# Editing a minibinder against a DUF2867 protein

The target is a bacterial DUF2867 domain-containing protein, possibly one domain of it: MLIDQLLPNFDIQARYQIDIDAPVERAYAVARHHDMRDSFIIRWLCRLRGLPKSSLTFEGMFKLGFVQLADKPSQEIVFGLVGRFWTPSPQILRIQADDFLTFNQPGFAKVVGNIAFMPRSDAMGVRVSTETRVRCFGNSSRRAFRLYWLLIAPFSGIIRKEWLRLIKHRAEAR

The starting design is an 82-residue minibinder: MKEIRFYVEDEELGVSFTLEIKDGEVYVSSNDKELQRLLIGRLKLFKKIAEEEGVSDDEEEELLKFATEMFAEGYLEYLKDR

Computed backbone of the complex, before any changes:
């Protein structure tokens, strides 16, 4: 997995998966063009963080400061973000992919997320998974993020499951 | 220790809650009993961990207010979509 190379050490990890009855190339194409504007959970996050609705598309995420770290078609897409996510003014840093691997400034956290595509054995479908990893730099930021995550984690999980559900729905609709 | 009180409301659902911090203690009241139950349990764990980690009063207060607001708003949006 490319995510293992991009953030091998982390303080927080979450994984979700769904089985999709569609060709892997179709599921990958849907994921590349996803639109989360209909998701209530994503709308909630945008409202609370002051994000525009345009950021609810895959391409719109990059306007917020997400960087694509890797893209292996029909296998894995990895994206990253750097900021102080546990604060109301999250200080998201604009960072290039080449600089992401070595970034370690105290007071910040790095987030790496992926979406991975695994053909199911003799089935005509694909297992699609998403993993999120967070690494905090500095004891103060790690402590603050862990407390923040204690209250937020249930809704982060709902958002990831909603994302996978939308991909499944659209990939299977052909 | 500073006393803090804030209020979250959704008129469409008729749901509200109040969070209050007095003398280092956290009080939650709500007309939605499930919201109240979920918050109280997580806030007790939050305070236990914050004390064990030696978090300053100012840092604890800021994190508590922000994270509780996000949780409450998320729960209210979830109810609208049920």
């Amino acid at each position: 997995m490319l995510i293992d190379q991009l953030l091998p050490n982390f303080d927080i990890q979450a994984r979700y998966q769904i089985d999709i009855d569609a060709p892997v190339e179709r599921a990958y194409a849907v994921a590349r063009h996803h639109d989360m504007r209909d998701s209530f959970i994503i709308r909630w996050l945008c409202r609370l963080r002051g994000l525009p609705k345009s950021s609810l598309t895959f391409e719109g995420m990059f306007k917020l400061g997400f960087v694509q770290l890797a893209d292996k078609p029909s296998q894995e897409i990895v994206f990253g973000l750097v900021g102080r996510f546990w604060t109301p003014s999250p200080q998201i840093l604009r960072i290039q992919a080449d600089d992401f691997l070595t970034f370690n400034q105290p007071g910040f956290a790095k987030v790496v997320g992926n979406i991975a595509f695994m053909p199911r054995s003799d089935a005509m479908g694909v297992r699609v998974s998403t993993e999120t990893r967070v690494r905090c730099f500095g004891n103060s930021s790690r402590r603050a993020f862990r407390l923040y995550w204690l209250l937020i984690a249930p809704f982060s999980g709902i958002i990831r499951k909603e994302w996978l559900r939308l991909i499944k729905h659209r990939a299977e609709a052909r | 220790m500073k006393e803090i009180r804030f209020y979250v409301e959704d008129e469409e659902l008729g749901v509200s809650f109040t969070l209050e911090i007095k003398d280092g203690e956290v009080y939650v009241s709500s007309n939605d009993k499930e919201l109240q139950r979920l918050l109280i349990g997580r806030l007790k764990l939050f305070k236990k961990i914050a004390e064990e980690e030696g978090v300053s009063d100012d840092e604890e207060e800021e994190l508590l207010k922000f994270a509780t607001e996000m949780f409450a708003e998320g729960y209210l949006e979830y109810l609208k979509d049920r």

The site we follow on the target is largely helical, taking in residues between F40 and L48 and between R143 and E162, along with a loop from F85 to P88. All structures and binding effects here are computed, with none measured in the lab.

Each round edits the baseline, meaning the best design so far. The first baseline is the starting design, which the model cannot place on the target with confidence.

## The binder's two helices

Round 1 makes F46A in helix 1, and the binder's predicted affinity slips. A large aromatic ring shrinks to a methyl group, which may remove useful hydrophobic surface. Neither version has a reliable pose, so no particular contact can be blamed.

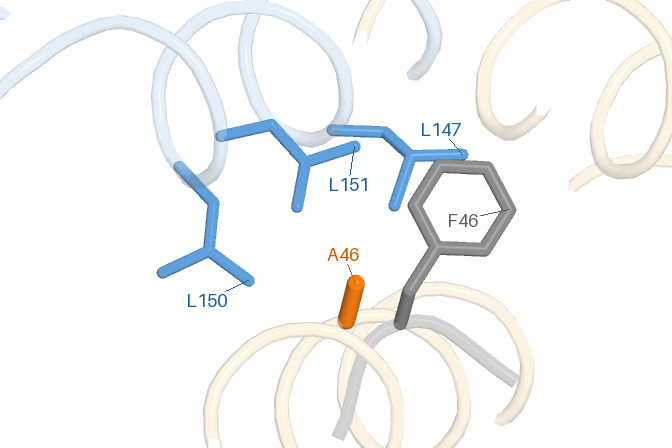
F46A with target L147, L150 and L151, showing the old side chain in gray, the new one in orange and target residues in blue. In every panel, a dashed line is a polar contact in that particular model; the text counts only contacts that most of the models share.

Round 2 tries M70N in helix 2. Per the model, it probably does not alter affinity for the target. A flexible, nonpolar side chain becomes a short polar amide, but with the placement uncertain before and after, this says little about what the position needs. M70 stays.

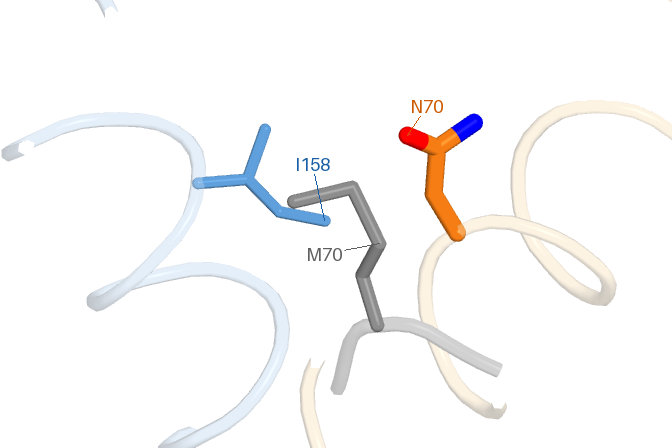
M70N with target I158, the old binder overlaid on the new pose.

In round 3, the binder carrying F71Q shows a predicted loss of affinity compared with the baseline. This helix 2 edit trades an aromatic ring for an amide. Losing nonpolar surface is a plausible cost, though there are no dependable contacts to confirm it.

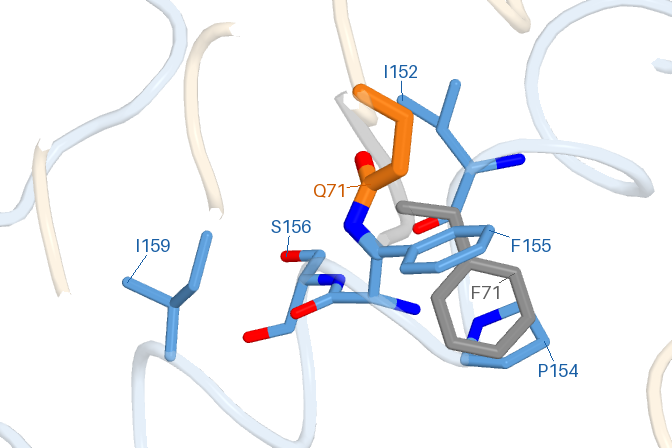
F71Q with target I152, P154, F155, S156 and I159, the old binder overlaid on the new pose.

Round 4 pairs F46L in helix 1 with E59V in helix 2, and our model estimates that they diminish binding. One edit makes a hydrophobic side chain smaller, and the other removes a negative charge. The pose remains unsettled, and the two effects cannot be separated.

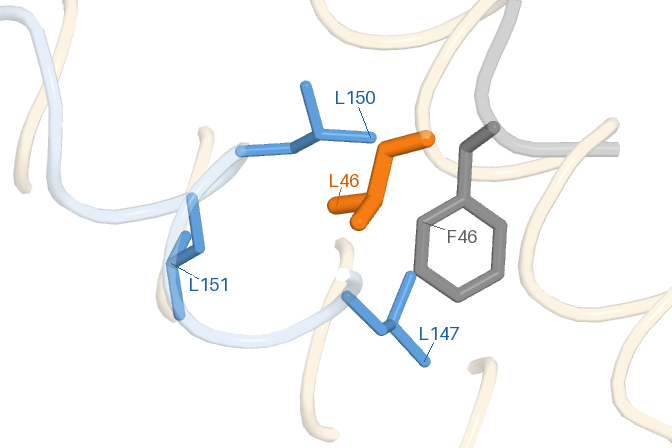
F46L with target L147, L150 and L151.

Round 5 combines L63I, A67R and F71M, all in helix 2. The computed outcome is a loss of binding. Together they add branching near the backbone, put a long charged side chain in place of a tiny one, and remove a ring. Any could be responsible, and there is still no trustworthy pose to consult.

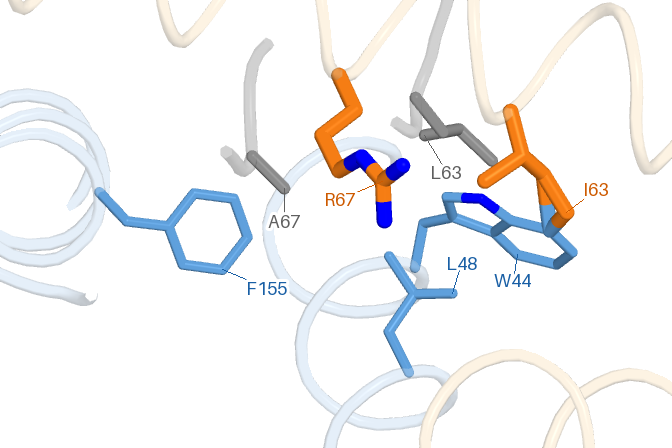
L63I and A67R with target W44, L48 and F155, the old binder overlaid on the new pose.

Where round 6 makes F66D and G74A in helix 2, predicted affinity falls. Alanine usually suits a helix better than glycine, while aspartate is a poor substitute for a hydrophobic ring. That makes F66D the more natural suspect, but no reliable contacts back this up. The starting design remains the baseline.

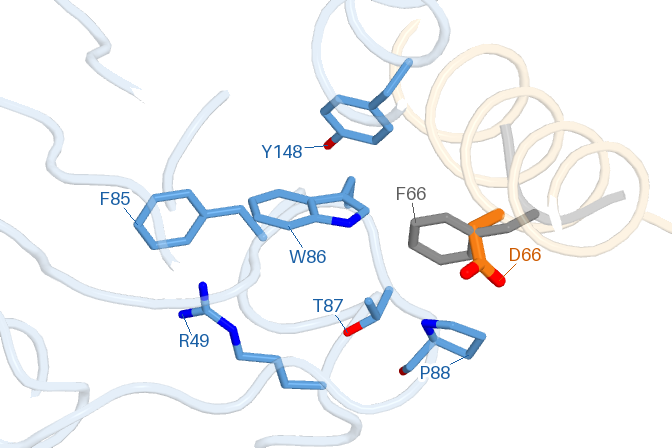
F66D with target R49, F85, W86, T87, P88 and Y148.

## The ends and flanks of the helices

Round 7 brings E51K in helix 1 and D81N at the end of helix 2. Per the model, the pair probably boosts affinity. The binder now has a credible pose, in which its N81 rests against target F40 and its K51 makes no consistent contact with the target.

A neutral amide may sit more comfortably beside an aromatic ring than a carboxylate does. However, both edits also make the binder less negative, so neither can take the credit alone. Both enter the baseline.

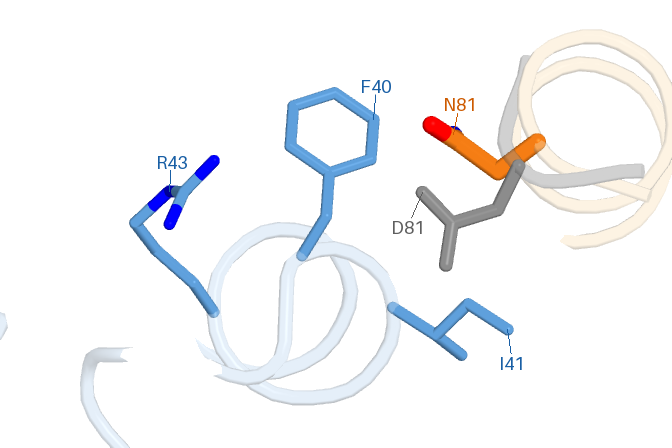
D81N with target F40, I41 and R43.

In round 8, the binder carrying L45M in helix 1 and Y75F in helix 2 shows a large predicted loss of affinity. In the baseline, binder L45 lies against target L150, and binder Y75 just grazes target F155. After the edits, the model can no longer place the binder reliably. The swaps look mild, but the branched shape of the leucine, the hydroxyl of the tyrosine, or both may matter.

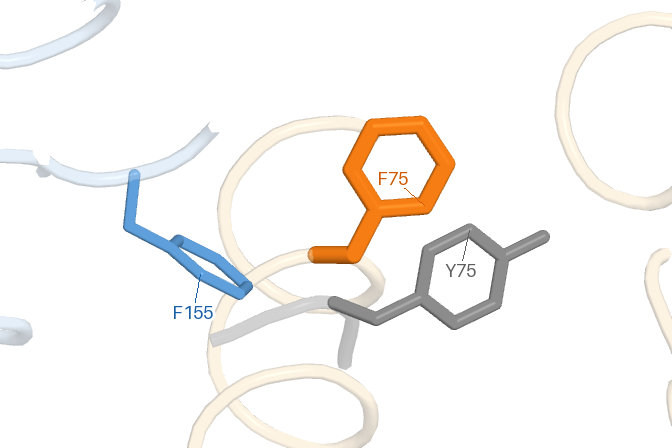
Y75F with target F155.

Round 9 makes F6I in strand 1, K47M in helix 1 and M70L in helix 2, and our model estimates that they improve binding. Positions 6 and 47 have no lasting contact with the target in either form. Binder M70 sat against target L48, R49 and I152, while the new L70 keeps L48 and I152 and exchanges R49 for Y148.

Elsewhere, binder Y78 gains packing against target F40, and binder E73 loses its packing against target L48. Leucine may fit the nonpolar surroundings of position 70 well, although this round does not isolate it. All three edits are carried forward.

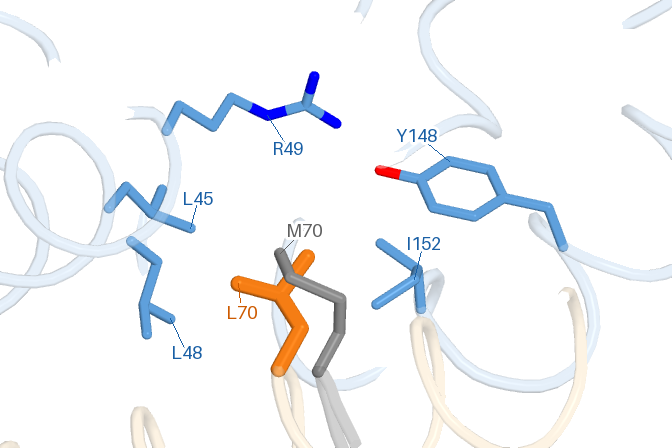
M70L with target L45, L48, R49, Y148 and I152.

## The middle of the interface and the strand behind it

Round 10 tests L63E in helix 2, and the computed outcome is a steep loss of binding. Binder L63 nestles among target W86, A144 and L147, and with glutamate there the pose becomes unreliable. The likely reason is that a carboxylate must give up water to enter this pocket, and these nonpolar neighbors offer little in return.

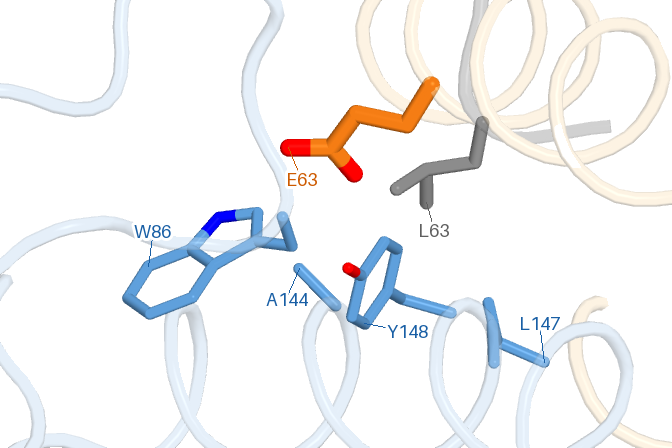
L63E with target W86, A144, L147 and Y148.

Where round 11 makes F46L on its own, predicted affinity drops sharply. Binder F46 presses on target L147 and L151 from helix 1, whereas the leucine version has no dependable placement. Since leucine is also hydrophobic, the ring's size or flat shape seems to count. That reading fits the earlier losses with alanine and with leucine alongside E59V.

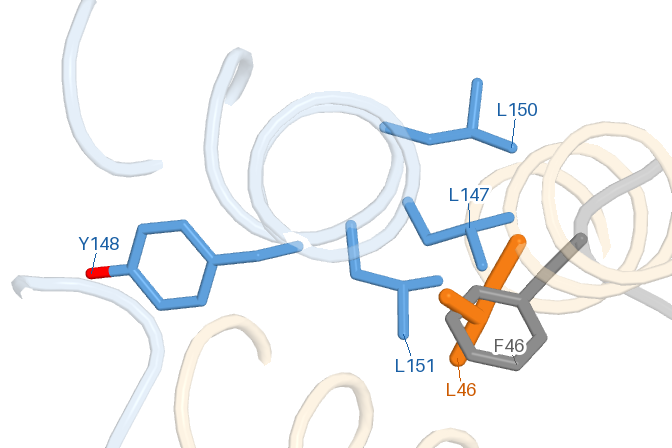
F46L with target L147, Y148, L150 and L151, the variant overlaid on the earlier design's pose.

Round 12 makes I4F in strand 1, which the model suggests raises affinity. Neither side chain stays in touch with the target, so contacts do not explain the gain. The larger ring might improve packing within the binder, but that is a guess. F4 joins the baseline.

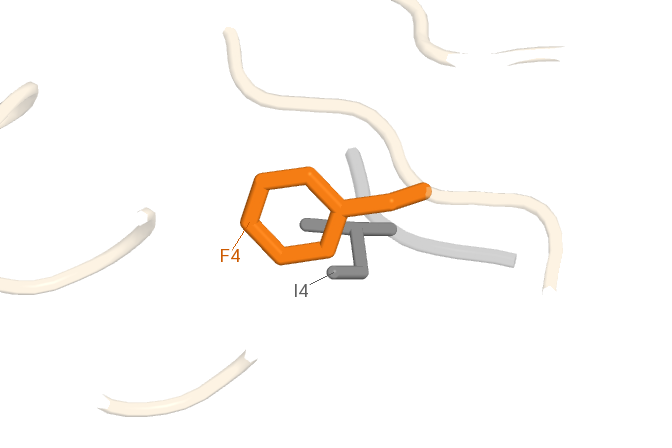
I4F, with no target residue close enough to be drawn.

## Helix 1 and the adjoining loop

In round 13, the binder carrying L38Y in helix 1 and V55A in the loop shows a large predicted loss of affinity. Binder L38 only brushed target P154 and I158, while binder V55 leaned on target R143. The variant has no convincing pose. Tyrosine could crowd the first spot, or alanine could be too short to reach the arginine at the second.

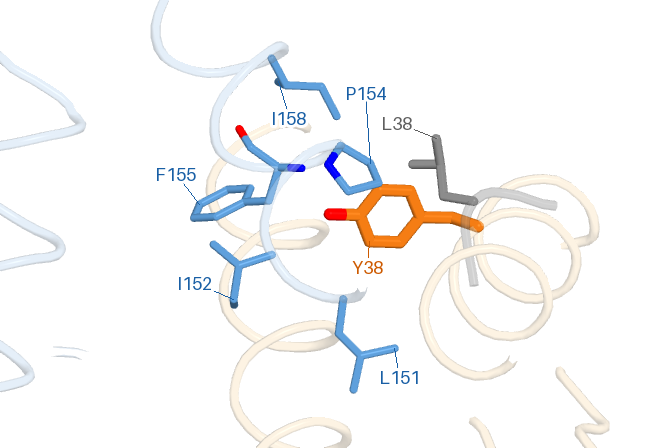
L38Y with target L151, I152, P154, F155 and I158, the variant overlaid on the earlier design's pose.

Round 14 puts L43Y and I49L into helix 1, and our model estimates that they greatly diminish binding. Binder Y43 still meets target L151, as the leucine did. Binder I49 sat firmly on target L147, but L49 only skims L147 and L150.

Further away, the salt bridge from binder E53 to target R146 disappears, as does the packing of binder F71 on target P154. This suggests that one or both edits disturb how the whole binder is seated.

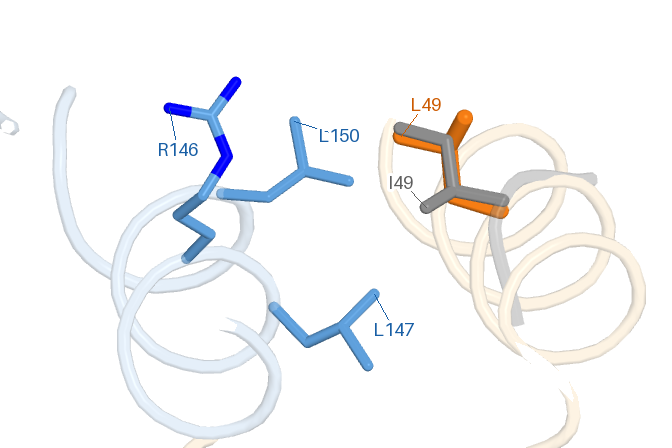
I49L with target R146, L147 and L150.

## Along helix 2

Round 15 tries A67L, and the computed outcome is a severe loss of binding. Binder A67 tucks against target Y148 and L151, and the leucine variant cannot be placed with confidence. There is probably room for little more than a methyl group, so extra hydrophobic bulk would hold the surfaces apart. The loss in round 5, which included A67R, is consistent with this.

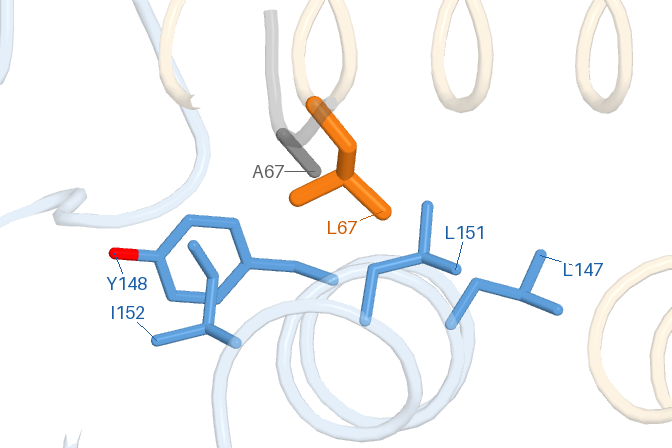
A67L with target L147, Y148, L151 and I152, the variant overlaid on the earlier design's pose.

Where round 16 makes L64M, predicted affinity climbs. Old and new side chains alike make only glancing contact with target L151, which leaves the gain unexplained. Flexible methionine may simply settle more easily at this spot. M64 is kept in the baseline.

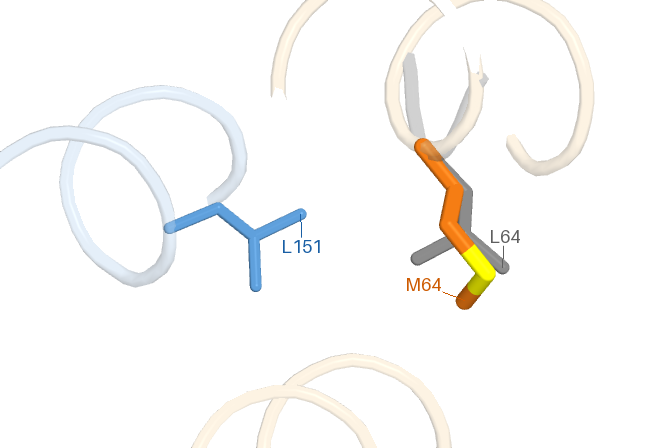
L64M with target L151.

Round 17 combines E59Q, E73V and Y75Q. Per the model, they probably lower affinity by a wide margin. In the baseline, binder E59 forms a salt bridge with target R143, binder E73 lightly touches target W44 and L48, and binder Y75 rests on target I158.

The variant loses its reliable pose. Glutamine can replace neither the charge at 59 nor the ring at 75, and valine is a weak helix former, so any of the three could contribute.

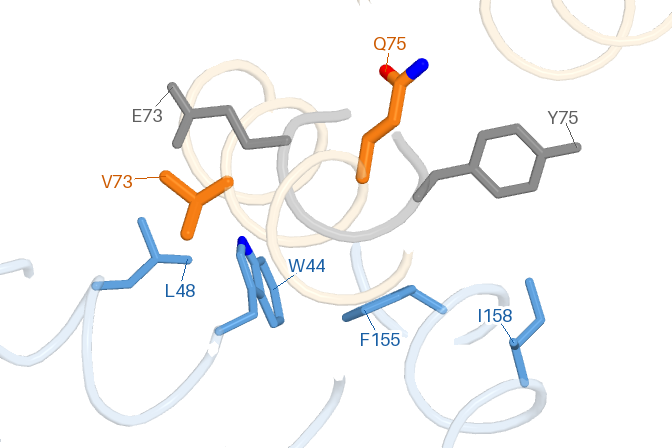
E73V and Y75Q with target W44, L48, F155 and I158, the variant overlaid on the earlier design's pose.

## What this target wants

The best design overall comes from round 16 and carries I4F, F6I, K47M, E51K, L64M, M70L and D81N: MKEFRIYVEDEELGVSFTLEIKDGEVYVSSNDKELQRLLIGRLKLFMKIAKEEGVSDDEEEELMKFATELFAEGYLEYLKNR

Its predicted binding is far better than that of the starting design, and the model is confident in its interface.

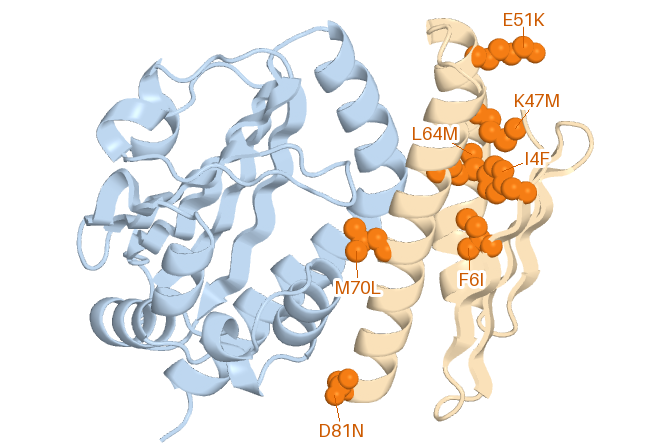
The whole final complex, with the target in pale blue, the binder in pale orange and side chains that differ from the start as orange spheres.

The predictions favor two helices presenting a closely fitted hydrophobic face. In helix 1, binder L43, L45, F46, I49 and A50 cover target L147, L150 and L151. In helix 2, binder L63 and F66 meet the area around target W86, while binder A67 and L70 lie against target Y148, with L70 also reaching W44, L48 and I152. Single edits give the clearest guidance: an aromatic ring at 46, a nonpolar side chain at 63 and a very small one at 67.

Further along, the modelled interface uses binder aromatics, with F71 on target P154 and F155, Y75 on target I158, and Y78 on target F40 and I158. Neutral binder N81 also meets target F40.

Polar contacts complete the face. Binder E59 and E77 form salt bridges with target R143 and R47 respectively, and binder R42 hydrogen-bonds to the backbone of target L150. Binder E53 and V55 also rest against target R143. None of these positions is tested alone, so their individual worth is less certain.

The predictions argue against charge at 63, bulk at 67 and a smaller side chain at 46, and they warn that even conservative swaps on the contact face can be costly. They favor keeping that face largely intact while exploring positions with little or no target contact, where phenylalanine at 4 and methionine at 64 each improve computed binding.